# Redesigning a nanobody against a Selenomonas EIIA protein

The starting design is a 124-residue nanobody that rests mainly through CDR3 on helices and a loop of its target, EIIA 2 of the Selenomonas phosphoenolpyruvate-dependent sugar phosphotransferase system. All structures and changes in binding described here are predictions, not measurements.

Target: MFHENQIVFLEDSFSSKNEVIHHLTHRENSAVRDADQYERDVLEREASFATYTIDGVAMPHAKSEGVSTPFVAFARLKTPVRWGTEEGEDARMVFLIGVPKVGSTADNNLHLKILAALSKKLIHDEFRAQLSTANSTKDIYALLQEIEGAF

Starting nanobody: QVQLVESGGGLVQAGDSLTLSCAASGRTESILLTGWFRQHPGKEREFVASIISSGDRTYYADSVKGRFTISRDDVKNMVYLQMNSLKPEDTAVYYCAASQIVMLTPDEEAYDYWGQGTQVTVSS

A model of the two together, with the target as the first chain:
């Protein structure tokens, strides 16, 4: 679910959350078979209700036919981007989540299980600080592995 | 385990106010999001309002924005729905729901725990 090559530190200034979503959905990712479709589905979900969560964290996500296997990507932005509808709702850490559309399996709620597992860790100030101050993608990957063990 | 119990429903006149309460018990530290939903006769359940446990972040359905206010009392483990300027269209069974997701969402599938509901009837 988590892969080190899906962890990135982005130095660029983005003008909108849609630019961040475009960038992340089009990074090389073996779990994504149709990046354009996946991007459309994430943007549609984001437009329905902004995925800003807590203290600079956003969780853009979708169930998509463009996704072949479940994944979580992580990006840390040098420059925060407005993600919520209220002042101060800027994201610096972005969890991009993708799951396949499945017809009739228990996996139909997998995106909710991923969101809940992330939420359980993200409510802790120490965990967010570790993500914010980590100096390598390997260190981020190790922190995210703690979440995967909860599945 | 978390248990949710709603109270405060009843029969009121259009234009009146009413406060619903949701008492949470059990492992309440696992609750990160609390919401209110309602079900009109013969209709599917619909979202009303939600609040995140860690702050003042709230979200309201358009049909109730400006009239309803959701709030919390952390000491009592209570969530309230203050309903002002009630209309006959607000007549429904109101459900309290709770979630382990720290993201405001109107999606009822995101809520793990549900109360049994309290009836609100608004006569014209």
């Amino acid at each position: 679910m988590f892969h080190e090559n899906q962890i990135v530190f982005l130095e660029d200034s983005f003008s909108s959350k849609n630019e961040v979503i475009h960038h992340l959905t089009h990074r090389e990712n073996s779990a994504v078979r149709d990046a354009d479709q996946y991007e459309r589905d994430v943007l549609e979900r984001e437009a329905s209700f902004a995925t800003y969560t807590i203290d600079g964290v956003a969780m853009p996500h979708a169930k998509s036919e463009g996704v072949s296997t479940p994944f979580v990507a992580f990006a840390r932005l040098k420059t925060p981007v407005r993600w919520g509808t209220e002042e101060g709702e800027d994201a610096r850490m972005v969890f991009l989540i993708g799951v396949p559309k499945v017809g009739s399996t228990a996996d139909n709620n997998l995106h909710l299980k991923i969101l809940a597992a992330l939420s359980k860790k993200l409510i802790h100030d120490e965990f967010r600080a570790q993500l914010s101050t980590a100096n390598s993608t390997k260190d981020i990957y190790a922190l995210l592995q703690e979440i995967e063990g909860a599945f | 385990q978390v248990q949710l119990v709603e109270s405060g429903g009843g029969l009121v006149q259009a234009g009146d106010s009413l406060t619903l309460s949701c008492a949470a018990s059990g492992r309440t530290e696992s609750i990160l999001l609390t919401g209110w939903f309602r079900q009109h006769p013969g209709k599917e359940r619909e979202f009303v309002a939600s609040i995140i446990s860690s702050g003042d972040r709230t979200y309201y359905a358009d049909s109730v924005k400006g009239r309803f206010t959701i709030s919390r009392d952390d000491v009592k483990n209570m969530v309230y729905l203050q309903m002002n300027s009630l209309k006959p269209e607000d007549t429904a069974v109101y459900y309290c729901a709770a979630s382990q997701i720290v993201m405001l969402t109107p999606d009822e599938e995101a809520y793990d725990y549900w109360g049994q509901g309290t009836q609100v009837t608004v006569s014209s």

Numbering is sequential along each chain rather than by antibody convention. In CDR3, Ile101 and Val102 lie against helical target residues from Leu112 to Ile123, and Met103 reaches target His61. Binder Tyr59, Leu104 and Pro106 gather around target Phe49. Leu32 in CDR1 meets target Ser119 and Ile123, while Arg57 in CDR2 forms a salt bridge with target Glu89.

## Step 1: Position 102

Problem: What does changing valine 102 to leucine in CDR3 do?

Solution: It gives a predicted gain and is kept. Leucine retains valine's contacts with target Ile54, Ser119 and Ile123, reaches Leu122 and adds a backbone hydrogen bond to Thr53. The longer side chain probably fills this hydrophobic patch better.

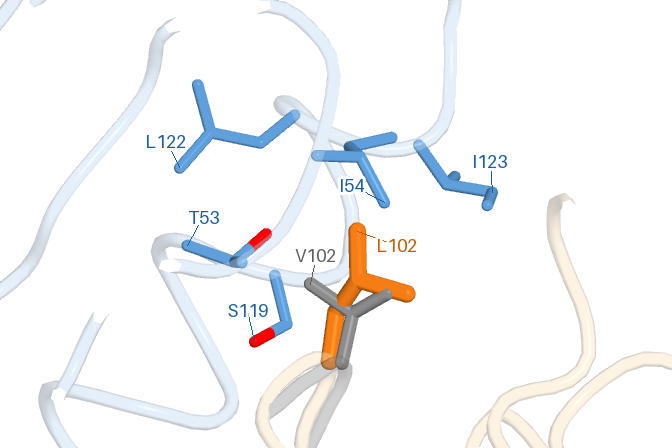
Valine 102 to leucine, with the old side chain gray, the new one orange, and target residues including Thr53 and Leu122 blue. These views use one predicted model apiece and draw its polar contacts as dashes; only those that persist from model to model count as bonds in the text.

## Step 2: Position 103

Problem: How does methionine 103 to arginine fare?

Solution: The predicted loss is large, so methionine stays. Arginine still meets target His61 but trades Thr51 and Leu115 for Thr53, and it brings its positive charge near target Arg45. Repulsion and lost hydrophobic packing are likely causes.

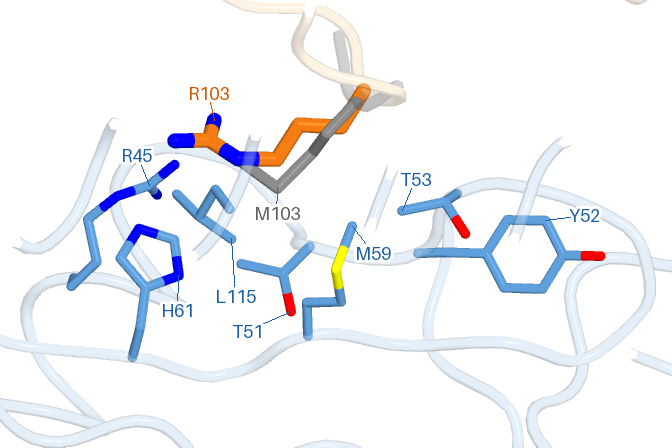
Methionine 103 to arginine near target Arg45, Thr51 and His61.

## Step 3: Positions 102, 103 and 104

Problem: What follows from leucine 102 to isoleucine, methionine 103 to threonine and leucine 104 to serine?

Solution: Predicted binding is about unchanged, and none is adopted. Ile102 keeps both backbone hydrogen bonds, the shorter Thr103 touches only target Thr51, and Ser104 adds a backbone hydrogen bond to target Arg45. Other contacts shift too, so gains may offset losses.

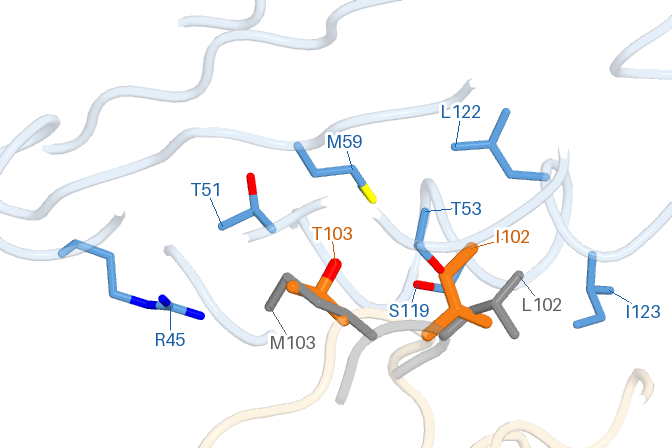
Leucine 102 to isoleucine and methionine 103 to threonine near target Thr51, Thr53 and Ser119.

## Step 4: Position 57

Problem: Does arginine 57 to methionine in CDR2 matter?

Solution: The calculation sees little difference, and arginine remains. Methionine still leans on target Tyr52 but gives up the Glu89 salt bridge and hydrogen bonds to the target backbone at Tyr52 and Thr53. Those polar contacts may add little net stability.

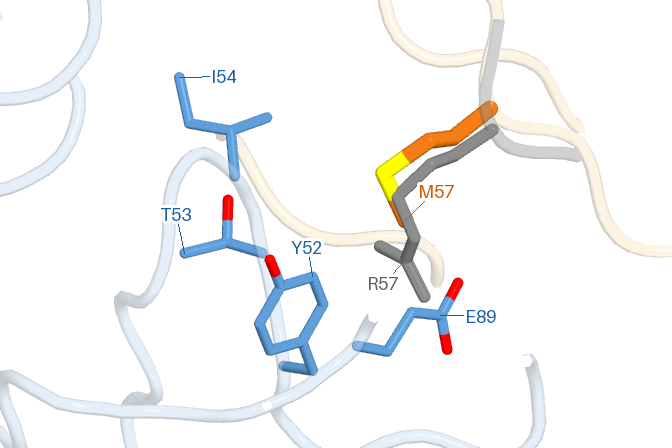
Arginine 57 to methionine beside target Tyr52, Thr53 and Glu89.

## Step 5: Positions 52 and 100

Problem: What about isoleucine 52 to leucine in CDR2, with glutamine 100 to lysine in CDR3?

Solution: The pair outperforms the best design so far in silico and is carried forward. Before and after, position 52 only grazes target Thr53 and Ile54, as position 100 does target Ala116 and Ser119. The contacts do not explain the gain.

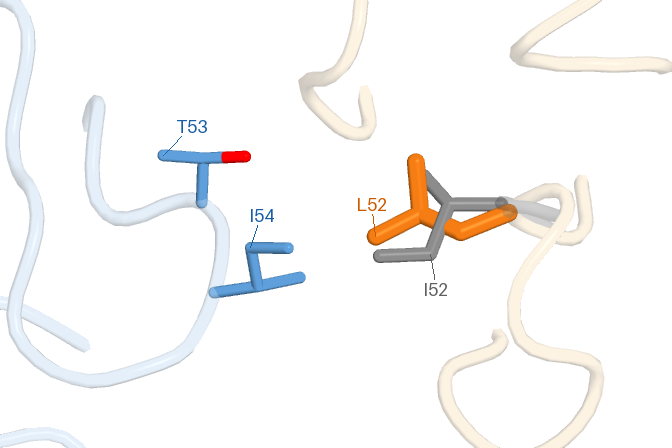
Isoleucine 52 to leucine beside target Thr53 and Ile54.

## Step 6: Positions 101 and 109

Problem: How does CDR3 respond to isoleucine 101 to leucine plus glutamate 109 to tyrosine?

Solution: These substitutions are expected to hurt and are dropped. Leu101 keeps target Leu115 and Ala116 but loses Leu112, which Tyr109 also touches less than glutamate does. Looser packing there may be responsible, though neither substitution is tested alone.

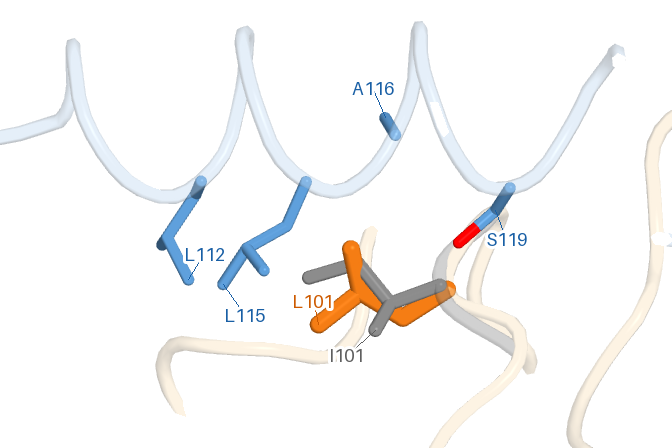
Isoleucine 101 to leucine near target Leu112, Leu115 and Ala116.

## Step 7: Positions 104 and 110

Problem: What happens with leucine 104 to tyrosine and alanine 110 to proline, both in CDR3?

Solution: The predicted effect is negative, and neither is kept. Tyrosine meets target Phe49 as leucine does, and proline presses closer to target Leu112, while binder Arg57 loses its packing against target Tyr52. Tyrosine's bulk or proline's rigid backbone could disturb the fit.

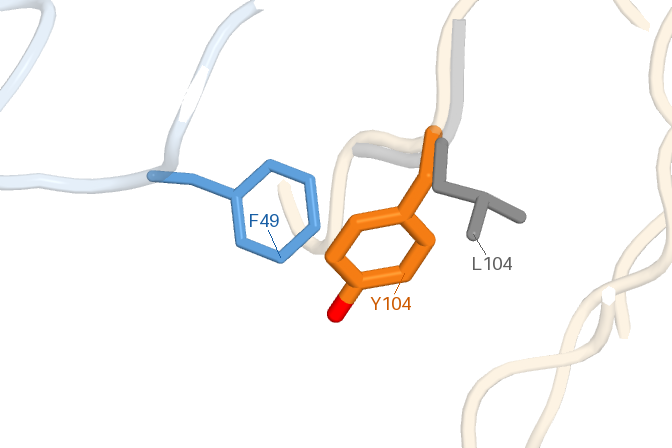
Leucine 104 to tyrosine beside target Phe49.

## Step 8: Position 105

Problem: What is the effect of threonine 105 to serine in CDR3?

Solution: It is neutral in silico and is not adopted here. Both residues merely brush target Phe49, so threonine's extra methyl group seems to contribute little.

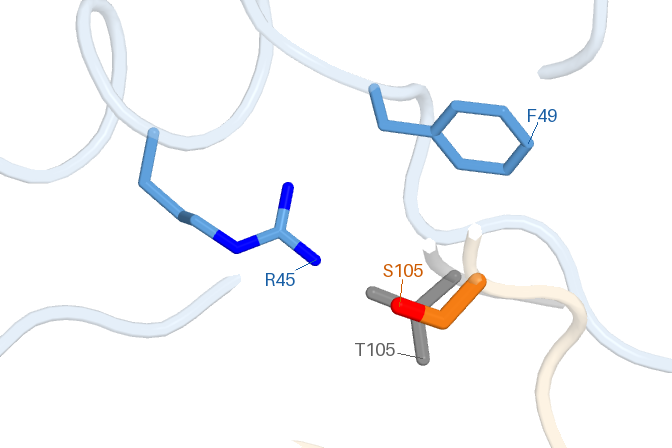
Threonine 105 to serine near target Arg45 and Phe49.

## Step 9: Position 106

Problem: How does proline 106 to isoleucine compare?

Solution: The prediction is about level, and proline stays. Either residue rests against target Phe49, suggesting that this CDR3 contact does not depend on proline's ring.

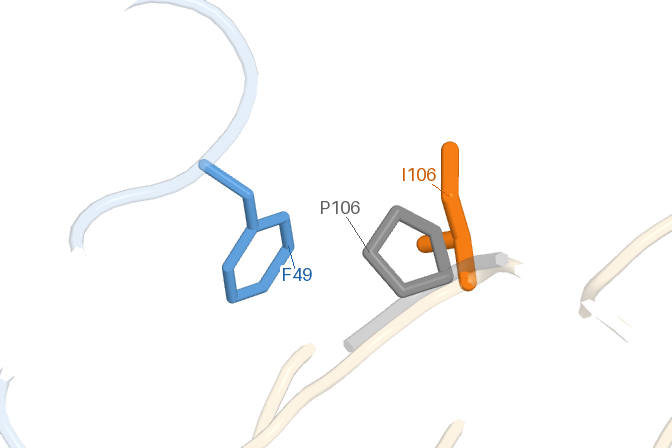
Proline 106 to isoleucine beside target Phe49.

## Step 10: Positions 101, 102 and 110

Problem: What comes of isoleucine 101 to leucine, leucine 102 to phenylalanine and alanine 110 to leucine?

Solution: The calculation strongly disfavors the set, which is discarded. Leu101 again loses target Leu112, although Leu110 now lies against it. Phe102 preserves the backbone hydrogen bonds and touches target Leu122, a contact Leu102 makes only in some models. The ring may crowd the site, but the contacts do not explain so large a loss.

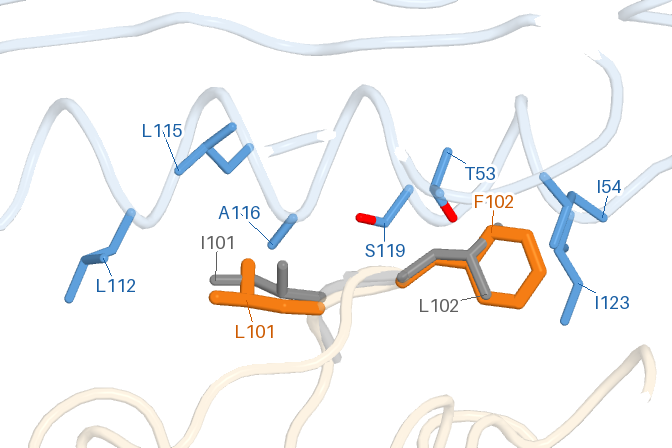
Leucine 102 to phenylalanine and isoleucine 101 to leucine near target Ile54, Leu112 and Ile123.

## Step 11: Positions 57, 59 and 102

Problem: Where do arginine 57 to leucine, tyrosine 59 to tryptophan and leucine 102 to methionine lead?

Solution: The result is a predicted loss, and all are set aside. Leu57 cannot form arginine's salt bridge to target Glu89 or its hydrogen bond to Thr53. Trp59 still meets target Phe49, and Met102 keeps leucine's contacts while reaching target Leu122. Since step 4 tolerates losing those polar bonds, side-chain shape may matter more.

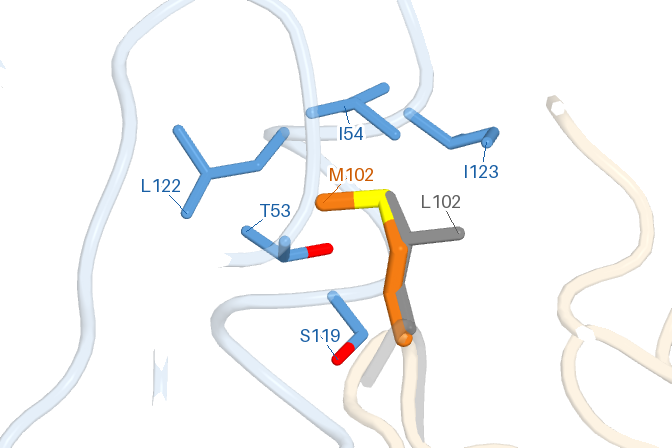
Leucine 102 to methionine among target Ile54, Ser119, Leu122 and Ile123.

## Step 12: Positions 32, 53 and 103

Problem: What about one substitution per CDR: leucine 32 to threonine, serine 53 to glutamine and methionine 103 to tryptophan?

Solution: This design underperforms by a wide margin in silico and is dropped. Beforehand, Leu32 covers target Ser119 and Ile123, binder Ser53 skims Ile123, and Met103 meets target Thr51 and His61. Afterward, the nanobody cannot be placed reliably, so its contacts are unknown. Tryptophan may be too bulky, or threonine too small and polar.

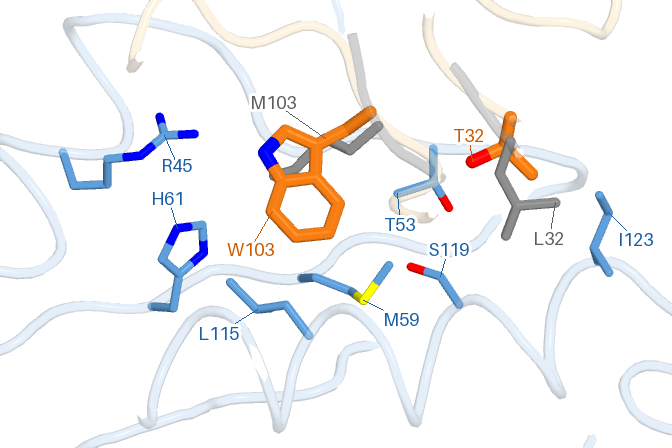
Methionine 103 to tryptophan and leucine 32 to threonine with target His61, Ser119 and Ile123.

## Step 13: Positions 54, 105 and 110

Problem: How do serine 54 to alanine, threonine 105 to serine and alanine 110 to threonine fare together?

Solution: Their predicted effect is positive, and all are kept. In CDR2, Ala54 lightly touches target Ile54 and Ile123, where serine has no stable contact. Ser105 still brushes target Phe49, and Thr110 loses a faint contact with target Leu112. Alanine may suit its nonpolar neighbors, but its contribution is not isolated.

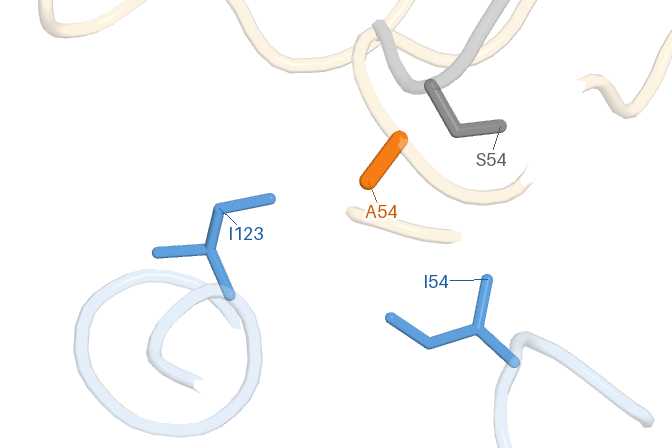
Serine 54 to alanine near target Ile54 and Ile123.

## Step 14: Position 52

Problem: What does leucine 52 to tyrosine do in CDR2?

Solution: It is disfavored by the calculation, so leucine stays. Tyrosine packs more closely against target Thr53 and Ile54 and hydrogen-bonds to the Thr53 backbone. However, binder Arg57 and Leu102 lose hydrogen bonds to target Tyr52 and Thr53, respectively, and Met103 leaves target Met59. The larger ring apparently gains contacts at its neighbors' expense.

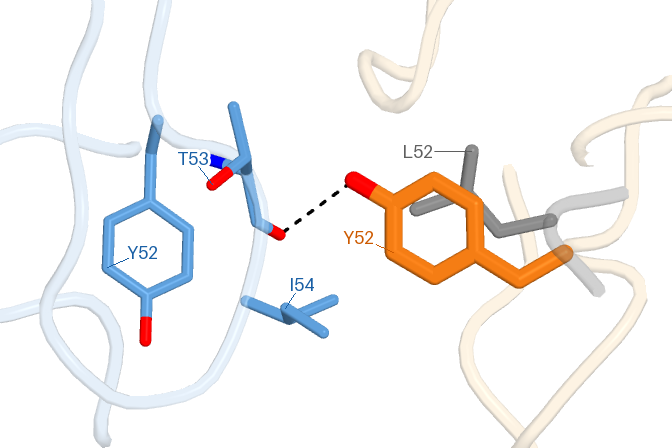
Binder leucine 52 to tyrosine beside target Tyr52, Thr53 and Ile54.

## Step 15: Positions 57, 59 and 106

Problem: What results from arginine 57 to tyrosine, tyrosine 59 to valine and proline 106 to isoleucine?

Solution: The combination is expected to hurt and is not kept. Tyr57 exchanges arginine's contacts with target Tyr52, Thr53 and Glu89 for packing against Ile54. Val59 and Ile106 both stay on target Phe49. Ile106 alone is neutral in step 9, which casts suspicion on the CDR2 pair.

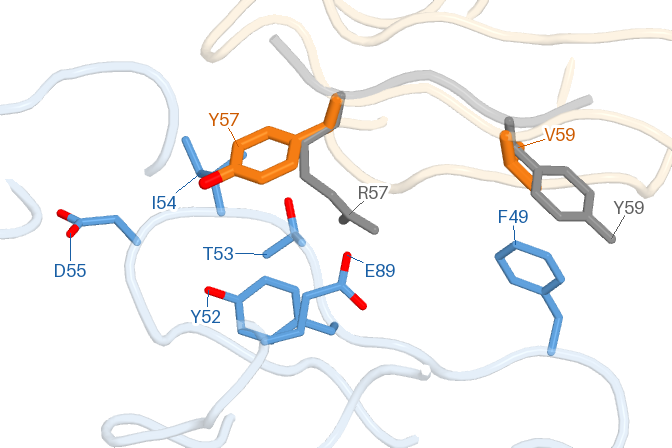
Arginine 57 to tyrosine and tyrosine 59 to valine near target Phe49, Ile54 and Glu89.

## What the target wants

The best design overall comes from step 13 and far outperforms the start in silico, with a confidently predicted interface. It carries Leu52, Ala54, Lys100, Leu102, Ser105 and Thr110.

Final nanobody: QVQLVESGGGLVQAGDSLTLSCAASGRTESILLTGWFRQHPGKEREFVASILSAGDRTYYADSVKGRFTISRDDVKNMVYLQMNSLKPEDTAVYYCAASKILMLSPDEETYDYWGQGTQVTVSS

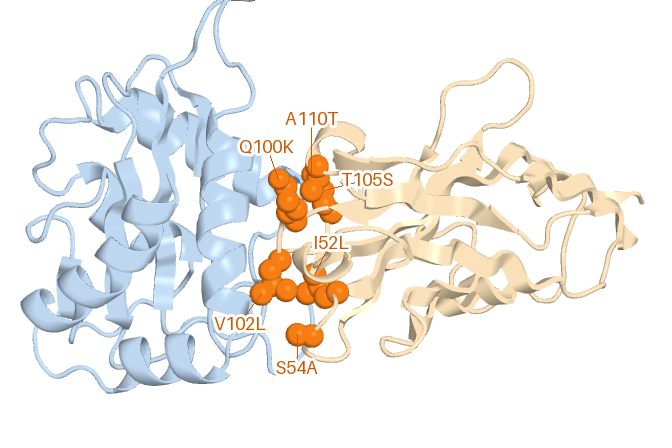
The final complex, with the target pale blue, the binder pale orange and side chains that differ from the start as orange spheres.

The predictions favor a hydrophobic CDR3 with medium-sized side chains. Ile101 covers target Leu112, Leu115 and Ala116. Leu102 fits among target Ile54, Leu122 and Ile123 while its backbone bonds to Thr53 and Ser119. Flexible, uncharged Met103 meets target Thr51, Met59 and His61.

Around this core, binder Leu32 covers target Ile123, and binder Tyr59, Leu104 and Pro106 surround target Phe49. Isoleucine serves about as well at binder position 106, as does methionine in place of the salt-bridging Arg57.

The calculations argue against a positive charge at binder position 103, near target Arg45, and against tyrosine at binder position 52. Less certainly, because they occur only in combinations, they disfavor leucine at 101, aromatic rings at 102 through 104, and replacing Arg57 and Tyr59 together.